# Mutating an antibody Fv against a DUF982 domain-containing protein

Target, a DUF982 domain-containing protein from Rhizobiaceae: MNTTIWDANVEVKKECVDHFDVIRNPREALAYLLSQWPEGKGASHANAKRACLGALAGTNTNAEARAAFEFAAREAGILRRN

Starting Fv, numbered sequentially along each chain: VH: QVQLQESGPGLVKPSETLSLTCTVSGFSLDDIFLHWVRQAPGKGLEWLGVILYDGQTNYNTPFTSRLTISVDTSKNQFSLKLSSVTAADTAVYYCARSDVNYNVHWGQGTLVTVSS VL: EIVLTQSPDFQSVTPKEKVTITCRASQSVGNNLHWYQQKPDQSPKLLIKHASTLQSGIPSRFSGSGSGTDFTLTINSLEAEDAATYYCQQSESTPFTFGQGTKLEIK

Backbone model:
């Protein structure tokens, strides 16, 4: 579903400030991937974009989109850690 | 300026394949949804399916065995093939695009008549 | 599949009157419900997206409301050019579906 909130939100940091954005669903994730991603986009960014777009079109699950986004955020060094 | 234009034969014989192309101009295809929608004369709008820039598709249930949507990102085109057509497939066919924020653009539509 | 049922199917209306068209979804679509106007031999024209967001260039006499399963399109003071067929459409889940349409005519 396009607006279904993920069971667990993904928190990502903004490069220029010490703040975290909360990403709740594939639509929010895709907006972030398109406009706020750090330089050096690679295969994981492309895969996350594809998976989030697919969740909106029903070709991927919500869980697949979340996993791909989290993986890309981790590789880009922006994923919030415990 | 985003523009979409359908092209293809206006007449198709029963049992053959209906084939249409939509040419999209004014933007890149890599972050949008590309749709085919049809409307039989005097009837409502019927969503046929969607394709993403990477070729992933989702088809409306009645069409899963007959419909193929494809995309050529190098030409900014996507296409529709509907096999084994009957008179019930006579309709105006629209291509359309949308994005994550539901910004939409429609083609003018093209009438396809299935006639023996 | 999410079925959208519009009411009424047809309505003949006097200019300046208020018109209300409803759309009921068979399951929740959140706010992913959109309204289109279509005149003969034209492509559908988006009026309202996400239940209530009026599109640029659309007269303010049009408004939308609702969420979940029950949605309403309102034309507060009907104009002659509003004679058209109106469709709701959902983008919550594939297959993306349309309502059966509501035809408005001017008396």
């Amino acid at each position: 579903m396009n607006t279904t909130i993920w069971d667990a939100n993904v928190e990502v940091k903004k490069e220029c400030v010490d703040h975290f954005d909360v990403i709740r669903n594939p639509r929010e994730a895709l907006a972030y991937l398109l406009s706020q991603w750090p330089e050096g986009k690679g295969a994981s960014h492309a895969n996350a974009k594809r998976a989030c777009l697919g969740a909106l079109a029903g070709t991927n699950t919500n869980a697949e989109a979340r996993a791909a986004f989290e993986f890309a955020a981790r590789e880009a060094g922006i994923l919030r850690r415990n | 300026q985003v523009q979409l234009q359908e092209s293809g034969p206006g007449l198709v014989k029963p049992s053959e394949t209906l084939s249409l192309t939509c040419t999209v101009s004014g933007f890149s295809l890599d972050d949008i949804f590309l749709h085919w929608v049809r409307q039989a004369p005097g009837k409502g709008l019927e969503w046929l399916g969607v394709i993403l820039y990477d070729g992933q598709t989702n088809y409306n249930t009645p069409f899963t065995s007959r419909l193929t949507i494809s995309v050529d990102t190098s030409k900014n085109q996507f296409s529709l093939k509907l096999s084994s057509v009957t008179a019930a497939d006579t309709a105006v066919y629209y291509c359309a695009r949308s994005d994550v924020n539901y910004n939409v653009h429609w083609g003018q539509g093209t009438l396809v008549t299935v006639s023996s | 599949e999410i079925v959208l049922t519009q009411s009424p199917d047809f309505q003949s209306v006097t200019p300046k009157e208020k018109v209300t068209i409803t759309c009921r979804a068979s399951q929740s679509v959140g706010n992913n419900l959109h309204w289109y106007q279509q005149k003969p031999d034209q492509s559908p024209k988006l009026l309202i997206k996400h239940a209530s967001t009026l599109q640029s260039g659309i007269p303010s006499r049009f408004s939308g409301s609702g969420s979940g399963t029950d949605f309403t399109l309102t034309i507060n003071s009907l104009e002659a050019e509003d004679a058209a067929t109106y469709y709701c459409q959902q983008s919550e889940s594939t297959p993306f579906t349309f309502g059966q349409g509501t035809k408005l005519e001017i008396k």

Every structure here, and every gain, loss or tie in binding, is computed rather than measured.

## Light T94Q

Light T94, in CDR-L3, rests against target A57. With T94Q, predicted binding drops. The candidate cannot be placed reliably on the target, so contacts offer no explanation, and the starting design remains the incumbent, the best so far.

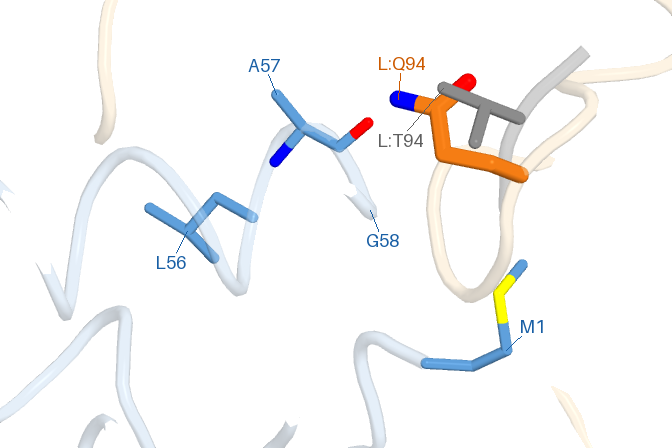
Light T94Q near target L56, A57 and G58, with the old side chain gray, the new one orange and target residues blue. Throughout, dashed lines are the polar contacts of just the one model drawn; only those that persist from model to model count as bonds in the text.

## Light E92D

Light E92 touches target M1 and hydrogen-bonds to T3 and, backbone to backbone, N2. Set against the incumbent, the E92D candidate is predicted to be an equivalent binder and is not kept. Aspartate retains only the T3 bond, suggesting that the other contacts add little.

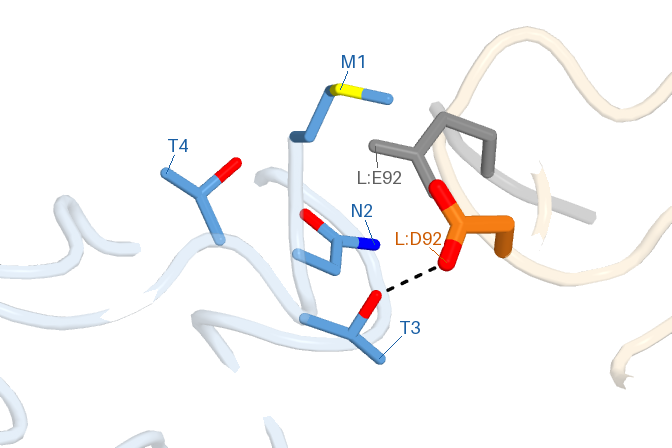
Light E92D near target M1, N2, T3 and T4.

## Heavy D54N and light E92Y

Heavy D54, in CDR-H2, forms a salt bridge with target R50, while light E92 meets the target's N-terminus. When D54N and E92Y enter the incumbent together, modelled binding is weakened. No dependable structure emerges. Each mutation removes a negative charge, but neither can be singled out.

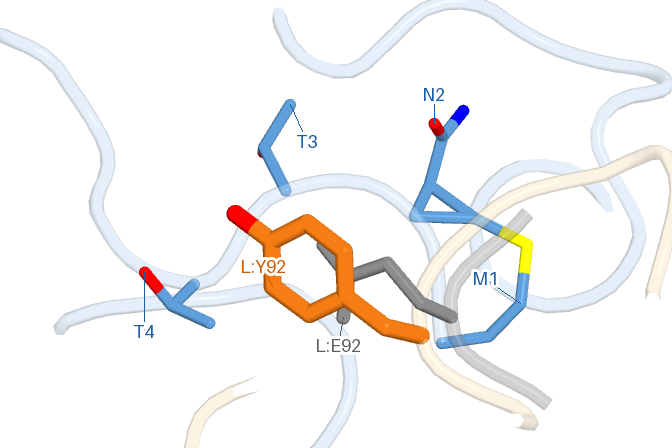
Light E92Y near target M1, N2, T3 and T4.

## Heavy V50T

Heavy V50, in CDR-H2, only grazes target A57. V50T is worth a look because it impairs predicted binding with little change in shape. The binding geometry is uncertain, but a hydroxyl may be unwelcome in this nonpolar spot.

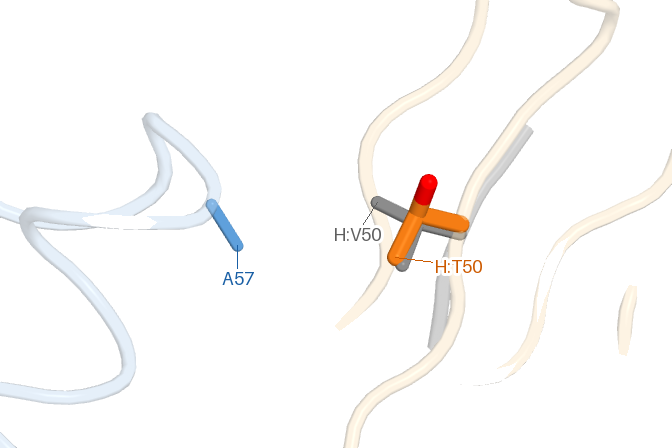
Heavy V50T near target A57.

## Heavy N58Y

Heavy N58 hydrogen-bonds to the backbone of target A57 and G58, where a helix ends. With N58Y, computed binding falls. The candidate has no trustworthy pose, though tyrosine probably cannot reproduce the bonds of a short amide.

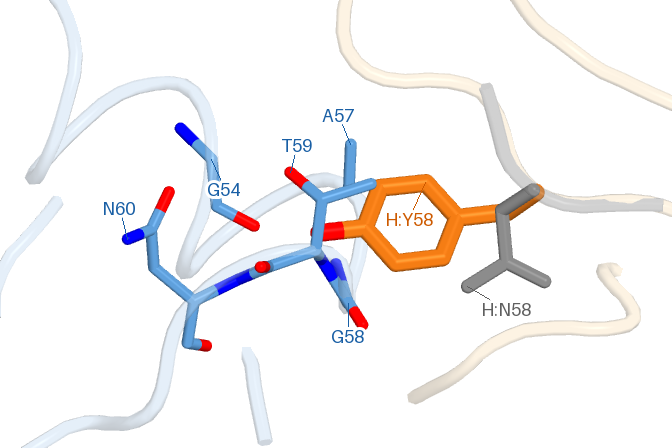
Heavy N58Y, laid onto the earlier design's pose, near target A57, G58 and T59.

## Heavy Q56R

Heavy Q56, in CDR-H2, lies against target T59 and hydrogen-bonds to it. The Q56R candidate is predicted to be a far stronger binder and becomes the incumbent.

Arginine still lies against target T59 and now hydrogen-bonds to N60 and the R50 backbone. Its long reach and multiple donors probably let it tie the target's helix and loop to one side chain. Elsewhere, light N32 gains a bond to target T3. The predicted gain comes despite the loss of salt bridges from heavy D30 and D54 to target K49 and R50.

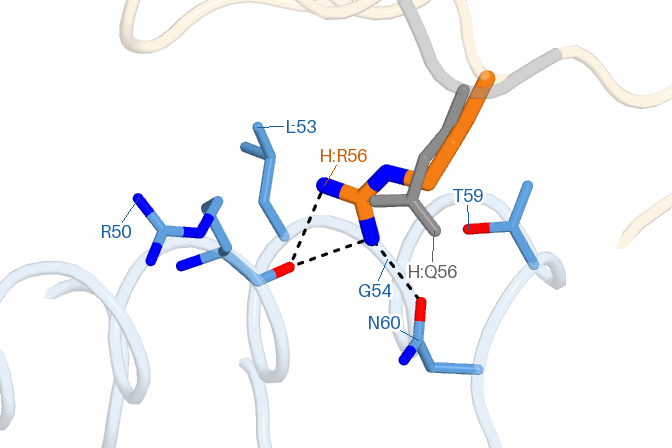
Heavy Q56R near target R50, T59 and N60.

## Heavy Y53W

Heavy Y53 leans on target L53. When Y53W is introduced, expected binding is essentially unchanged, so tyrosine stays. Tryptophan finds no lasting contact, and heavy D31 and L52 lose touch with target L34 and L53, respectively. The contacts do not explain the tie.

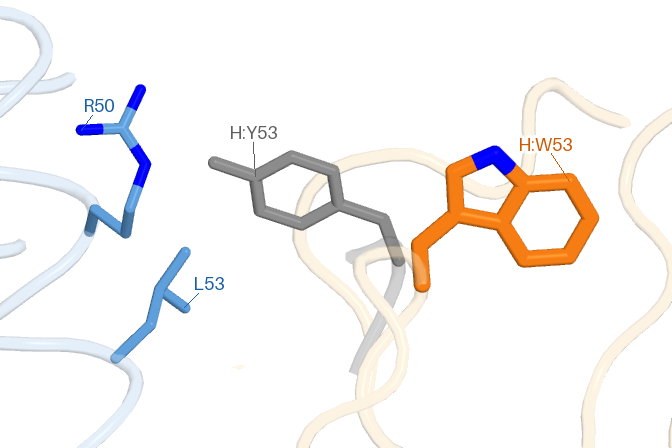
Heavy Y53W near target R50 and L53.

## Heavy R56K

Heavy R56 links the target's R50 backbone to N60. R56K deserves attention because it impairs modelled binding while preserving the charge. Lysine touches target T59 but makes neither hydrogen bond, and its charge sits near the positive R50. Neighboring packing against target L34 and L53 also goes. Arginine's guanidinium group seems to matter more than charge alone.

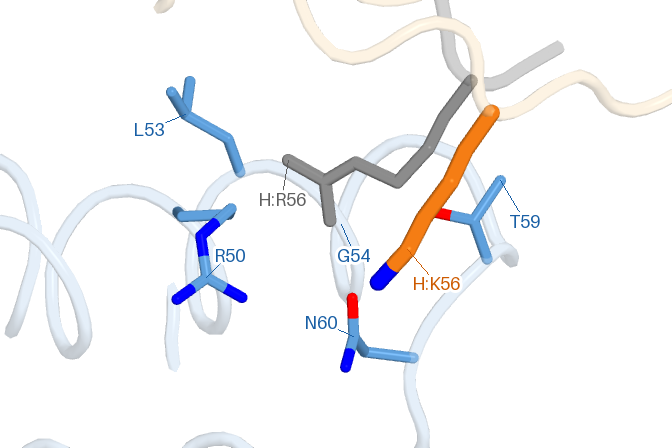
Heavy R56K near target R50, T59 and N60.

## Light T94R

In the incumbent, light T94 just brushes target A57 and G58. With T94R, predicted binding drops sharply. Arginine contacts target M1, A57 and G58 and bonds to the L56 and A57 backbone, but light N32 and E92 lose bonds to target T3 and N2. A large residue here may make its own contacts at its neighbors' expense.

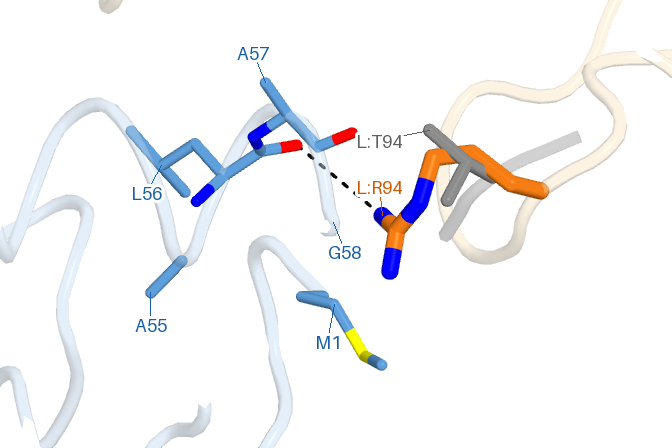
Light T94R near target M1, L56, A57 and G58.

## Heavy N101Y

Heavy N101, in CDR-H3, has no stable contact with the target. When N101Y is introduced, computed binding improves, and this candidate becomes the incumbent. Tyrosine settles against target A31, while light H50 gains contact with target R27 and light E92 a backbone bond to target N2. The ring likely covers nonpolar helix surface that asparagine could not reach.

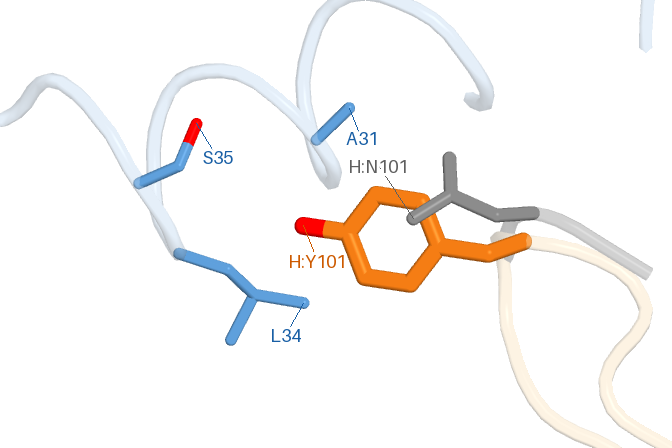
Heavy N101Y near target A31, L34 and S35.

## Heavy R56Q

Heavy R56 now lies along target R50, despite their like charges, and keeps its T59 contact and its hydrogen bonds. When R56Q restores glutamine, predicted binding is greatly weakened. Only the T59 contact survives, and light N32 loses its bond to target R27. This supports the idea that arginine's bridge outweighs the repulsion.

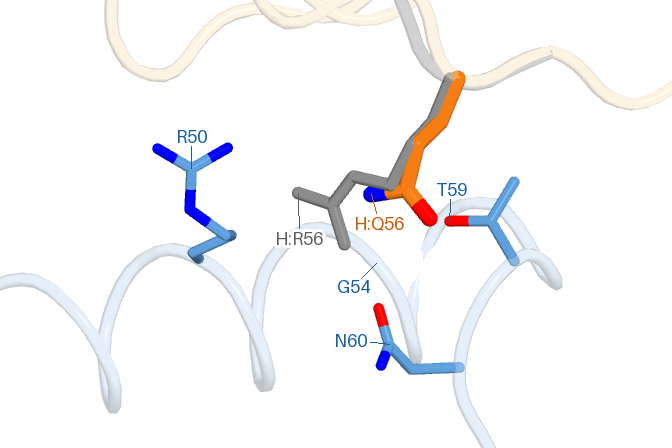
Heavy R56Q near target R50, T59 and N60.

## Light T94L

Light T94 sits against target A57. T94L is instructive because it impairs expected binding even though leucine keeps that contact and adds a backbone bond to target M1. Target R27 gains a bond from light S91 but loses light N31 and H50, and heavy N58 releases target G58. Extra bulk again seems to disturb the wider fit.

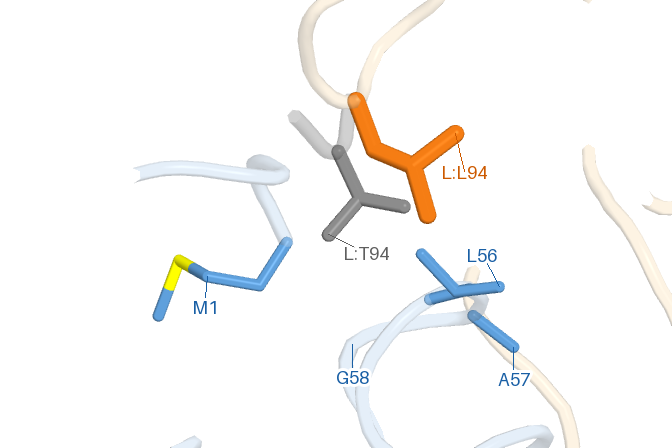
Light T94L near target M1, A57 and G58.

## Heavy R56S

Heavy R56 spans target R50, T59 and N60. With R56S, modelled binding falls steeply. Serine touches only T59 and is presumably too short to bridge the others. Light N31 and H50 also lose their hold on target R27.

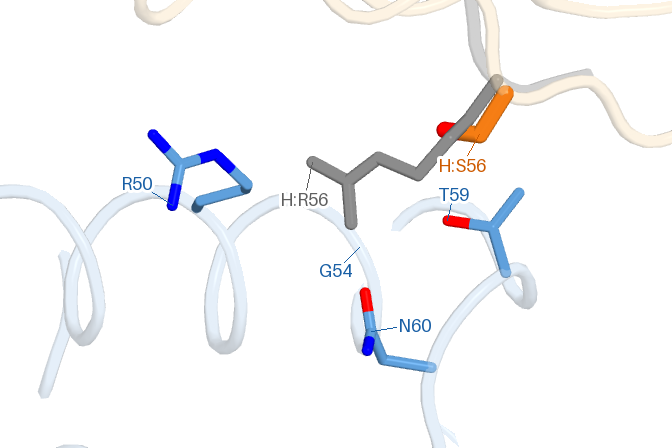
Heavy R56S near target R50, T59 and N60.

## Light G30D

Light G30, in CDR-L1, makes no persistent target contact. The G30D candidate is predicted to bind about as well as the incumbent and is not carried forward. Aspartate finds no partner either. Light E92 loses bonds to target N2 and T3, another hint that these are dispensable.

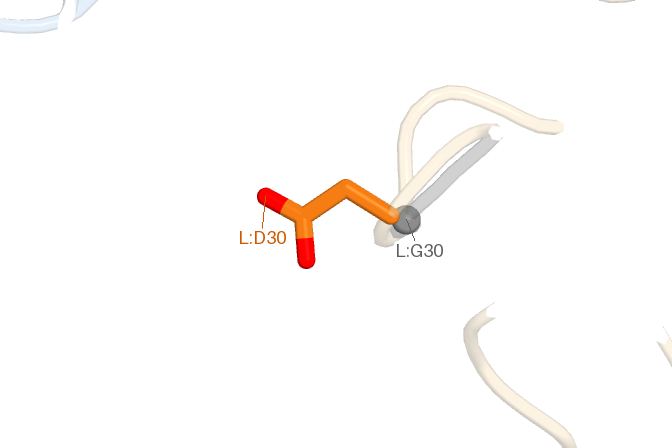
Light G30D, with no target residue close enough to be drawn.

## Heavy F33R and heavy R56W

Heavy F33, in CDR-H1, covers target L53, L56 and A57, while heavy R56 bonds to target R50 and N60. When F33R and R56W are introduced, computed binding is much weaker, and the complex cannot be modelled with confidence. A charge on a hydrophobic patch and the loss of arginine's bonds are both plausible causes.

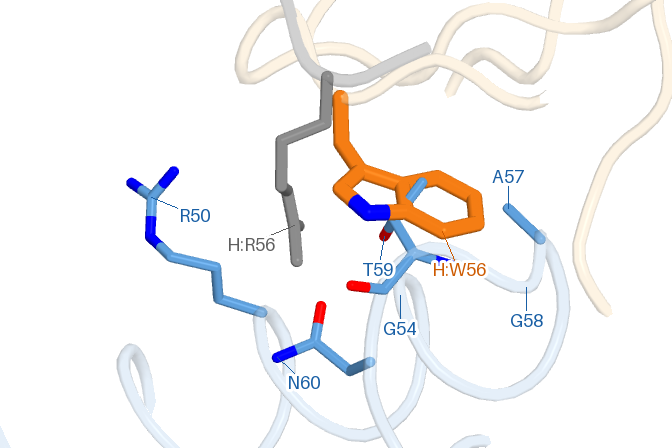
Heavy R56W, laid onto the earlier design's pose, near target R50, T59 and N60.

## Heavy F33L and light V29L

Heavy F33 sits on target L53, L56 and A57, and light V29 scarcely reaches target T3. F33L with V29L merits a look because it improves predicted binding, and both mutations pass into the incumbent.

Heavy L33 covers the same patch, while light L29 has no steady contact. Heavy V50 and V100 now meet target A57 and A31, although heavy D31 loses a salt bridge to target K49 and light E92 its bonds to target N2. The smaller heavy L33 may let the surfaces close in, but neither mutation is tested alone.

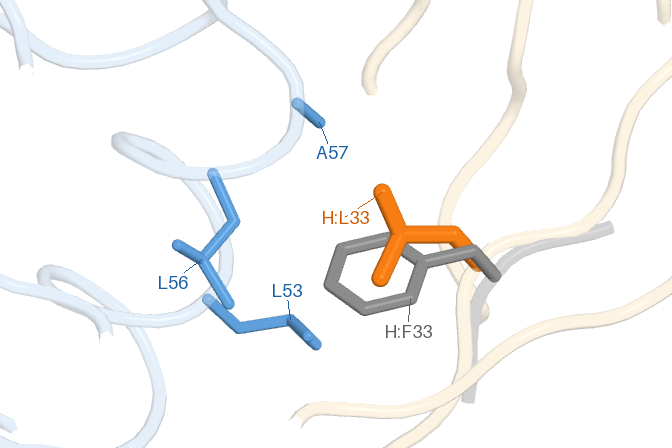
Heavy F33L near target L53, L56 and A57.

## Heavy D31W and light T94L

Heavy D31 touches target L34, and light T94 touches target A57. With D31W and T94L, expected binding drops. Tryptophan spreads over target L34, K49, R50 and L53, and leucine keeps A57, but heavy V50, N58 and V100 each lose a contact. T94L was unfavorable alone, so tryptophan need not be the cause.

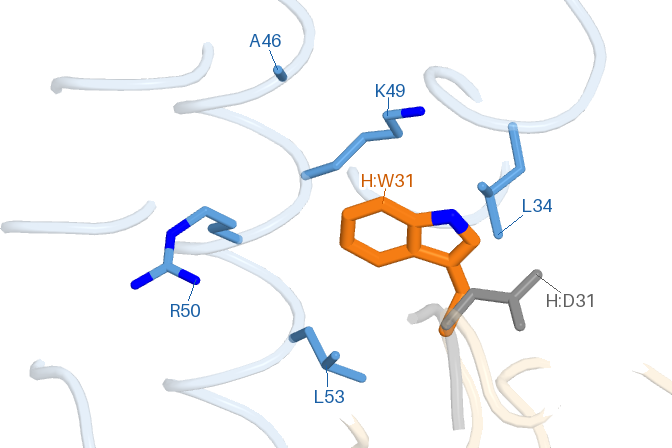
Heavy D31W near target L34, K49, R50 and L53.

## Light N32V

Light N32 hydrogen-bonds to target R27. Against the incumbent, the N32V candidate is predicted to be an equivalent binder, so asparagine stays. Valine makes no lasting contact, and light N31 also loses its bond to target R27. These bonds may be worth little because water can replace them.

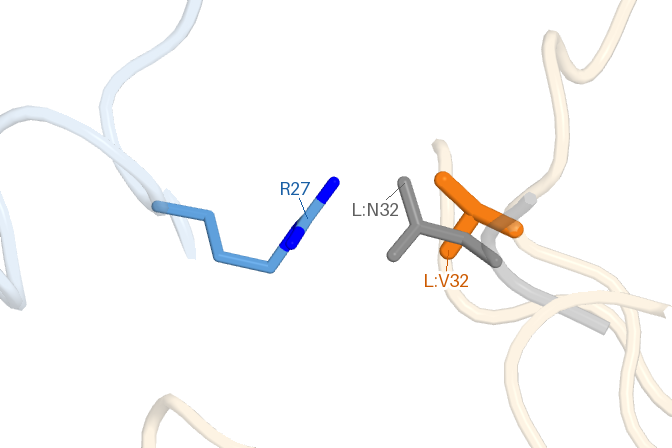
Light N32V near target R27.

## The resulting design

The best design carries heavy F33L, Q56R and N101Y with light V29L, and is predicted to bind far more strongly than the start, through a confidently modelled interface.

Its sequence: VH: QVQLQESGPGLVKPSETLSLTCTVSGFSLDDILLHWVRQAPGKGLEWLGVILYDGRTNYNTPFTSRLTISVDTSKNQFSLKLSSVTAADTAVYYCARSDVYYNVHWGQGTLVTVSS VL: EIVLTQSPDFQSVTPKEKVTITCRASQSLGNNLHWYQQKPDQSPKLLIKHASTLQSGIPSRFSGSGSGTDFTLTINSLEAEDAATYYCQQSESTPFTFGQGTKLEIK

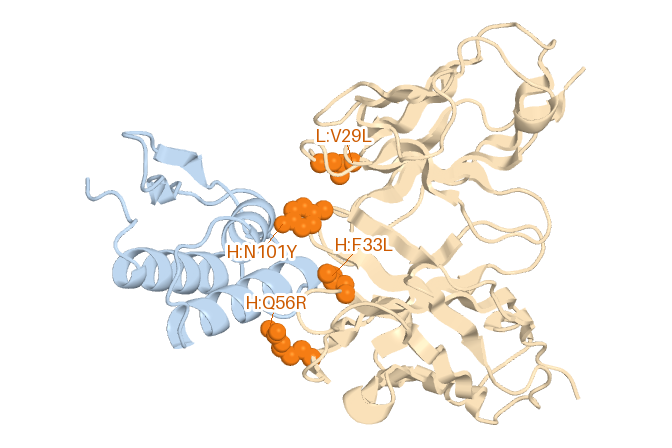
The final complex, with the target pale blue, the binder pale orange and side chains that differ from the start as orange spheres.

## What this target wants from a binder

The predictions most clearly favor arginine at heavy 56, bridging the target's R50 backbone and N60 beside T59. Lysine, glutamine and serine all fall short.

They also favor nonpolar cover for the target's helices. Heavy L33, V50, L52 and Y53 share the patch formed by target L53, L56 and A57, while heavy V100 and an aromatic Y101 meet the surface around target A31. Leucine at heavy 33 is supported only together with light L29. Beside target A57, compact residues fare best: asparagine at heavy 58 for backbone hydrogen bonds, and threonine at light 94.

The predictions argue against larger side chains at light 94, tyrosine at heavy 58 and a polar threonine at heavy 50. Light 30, 32 and 92 and heavy 53 tolerate the single mutations tried, without gain.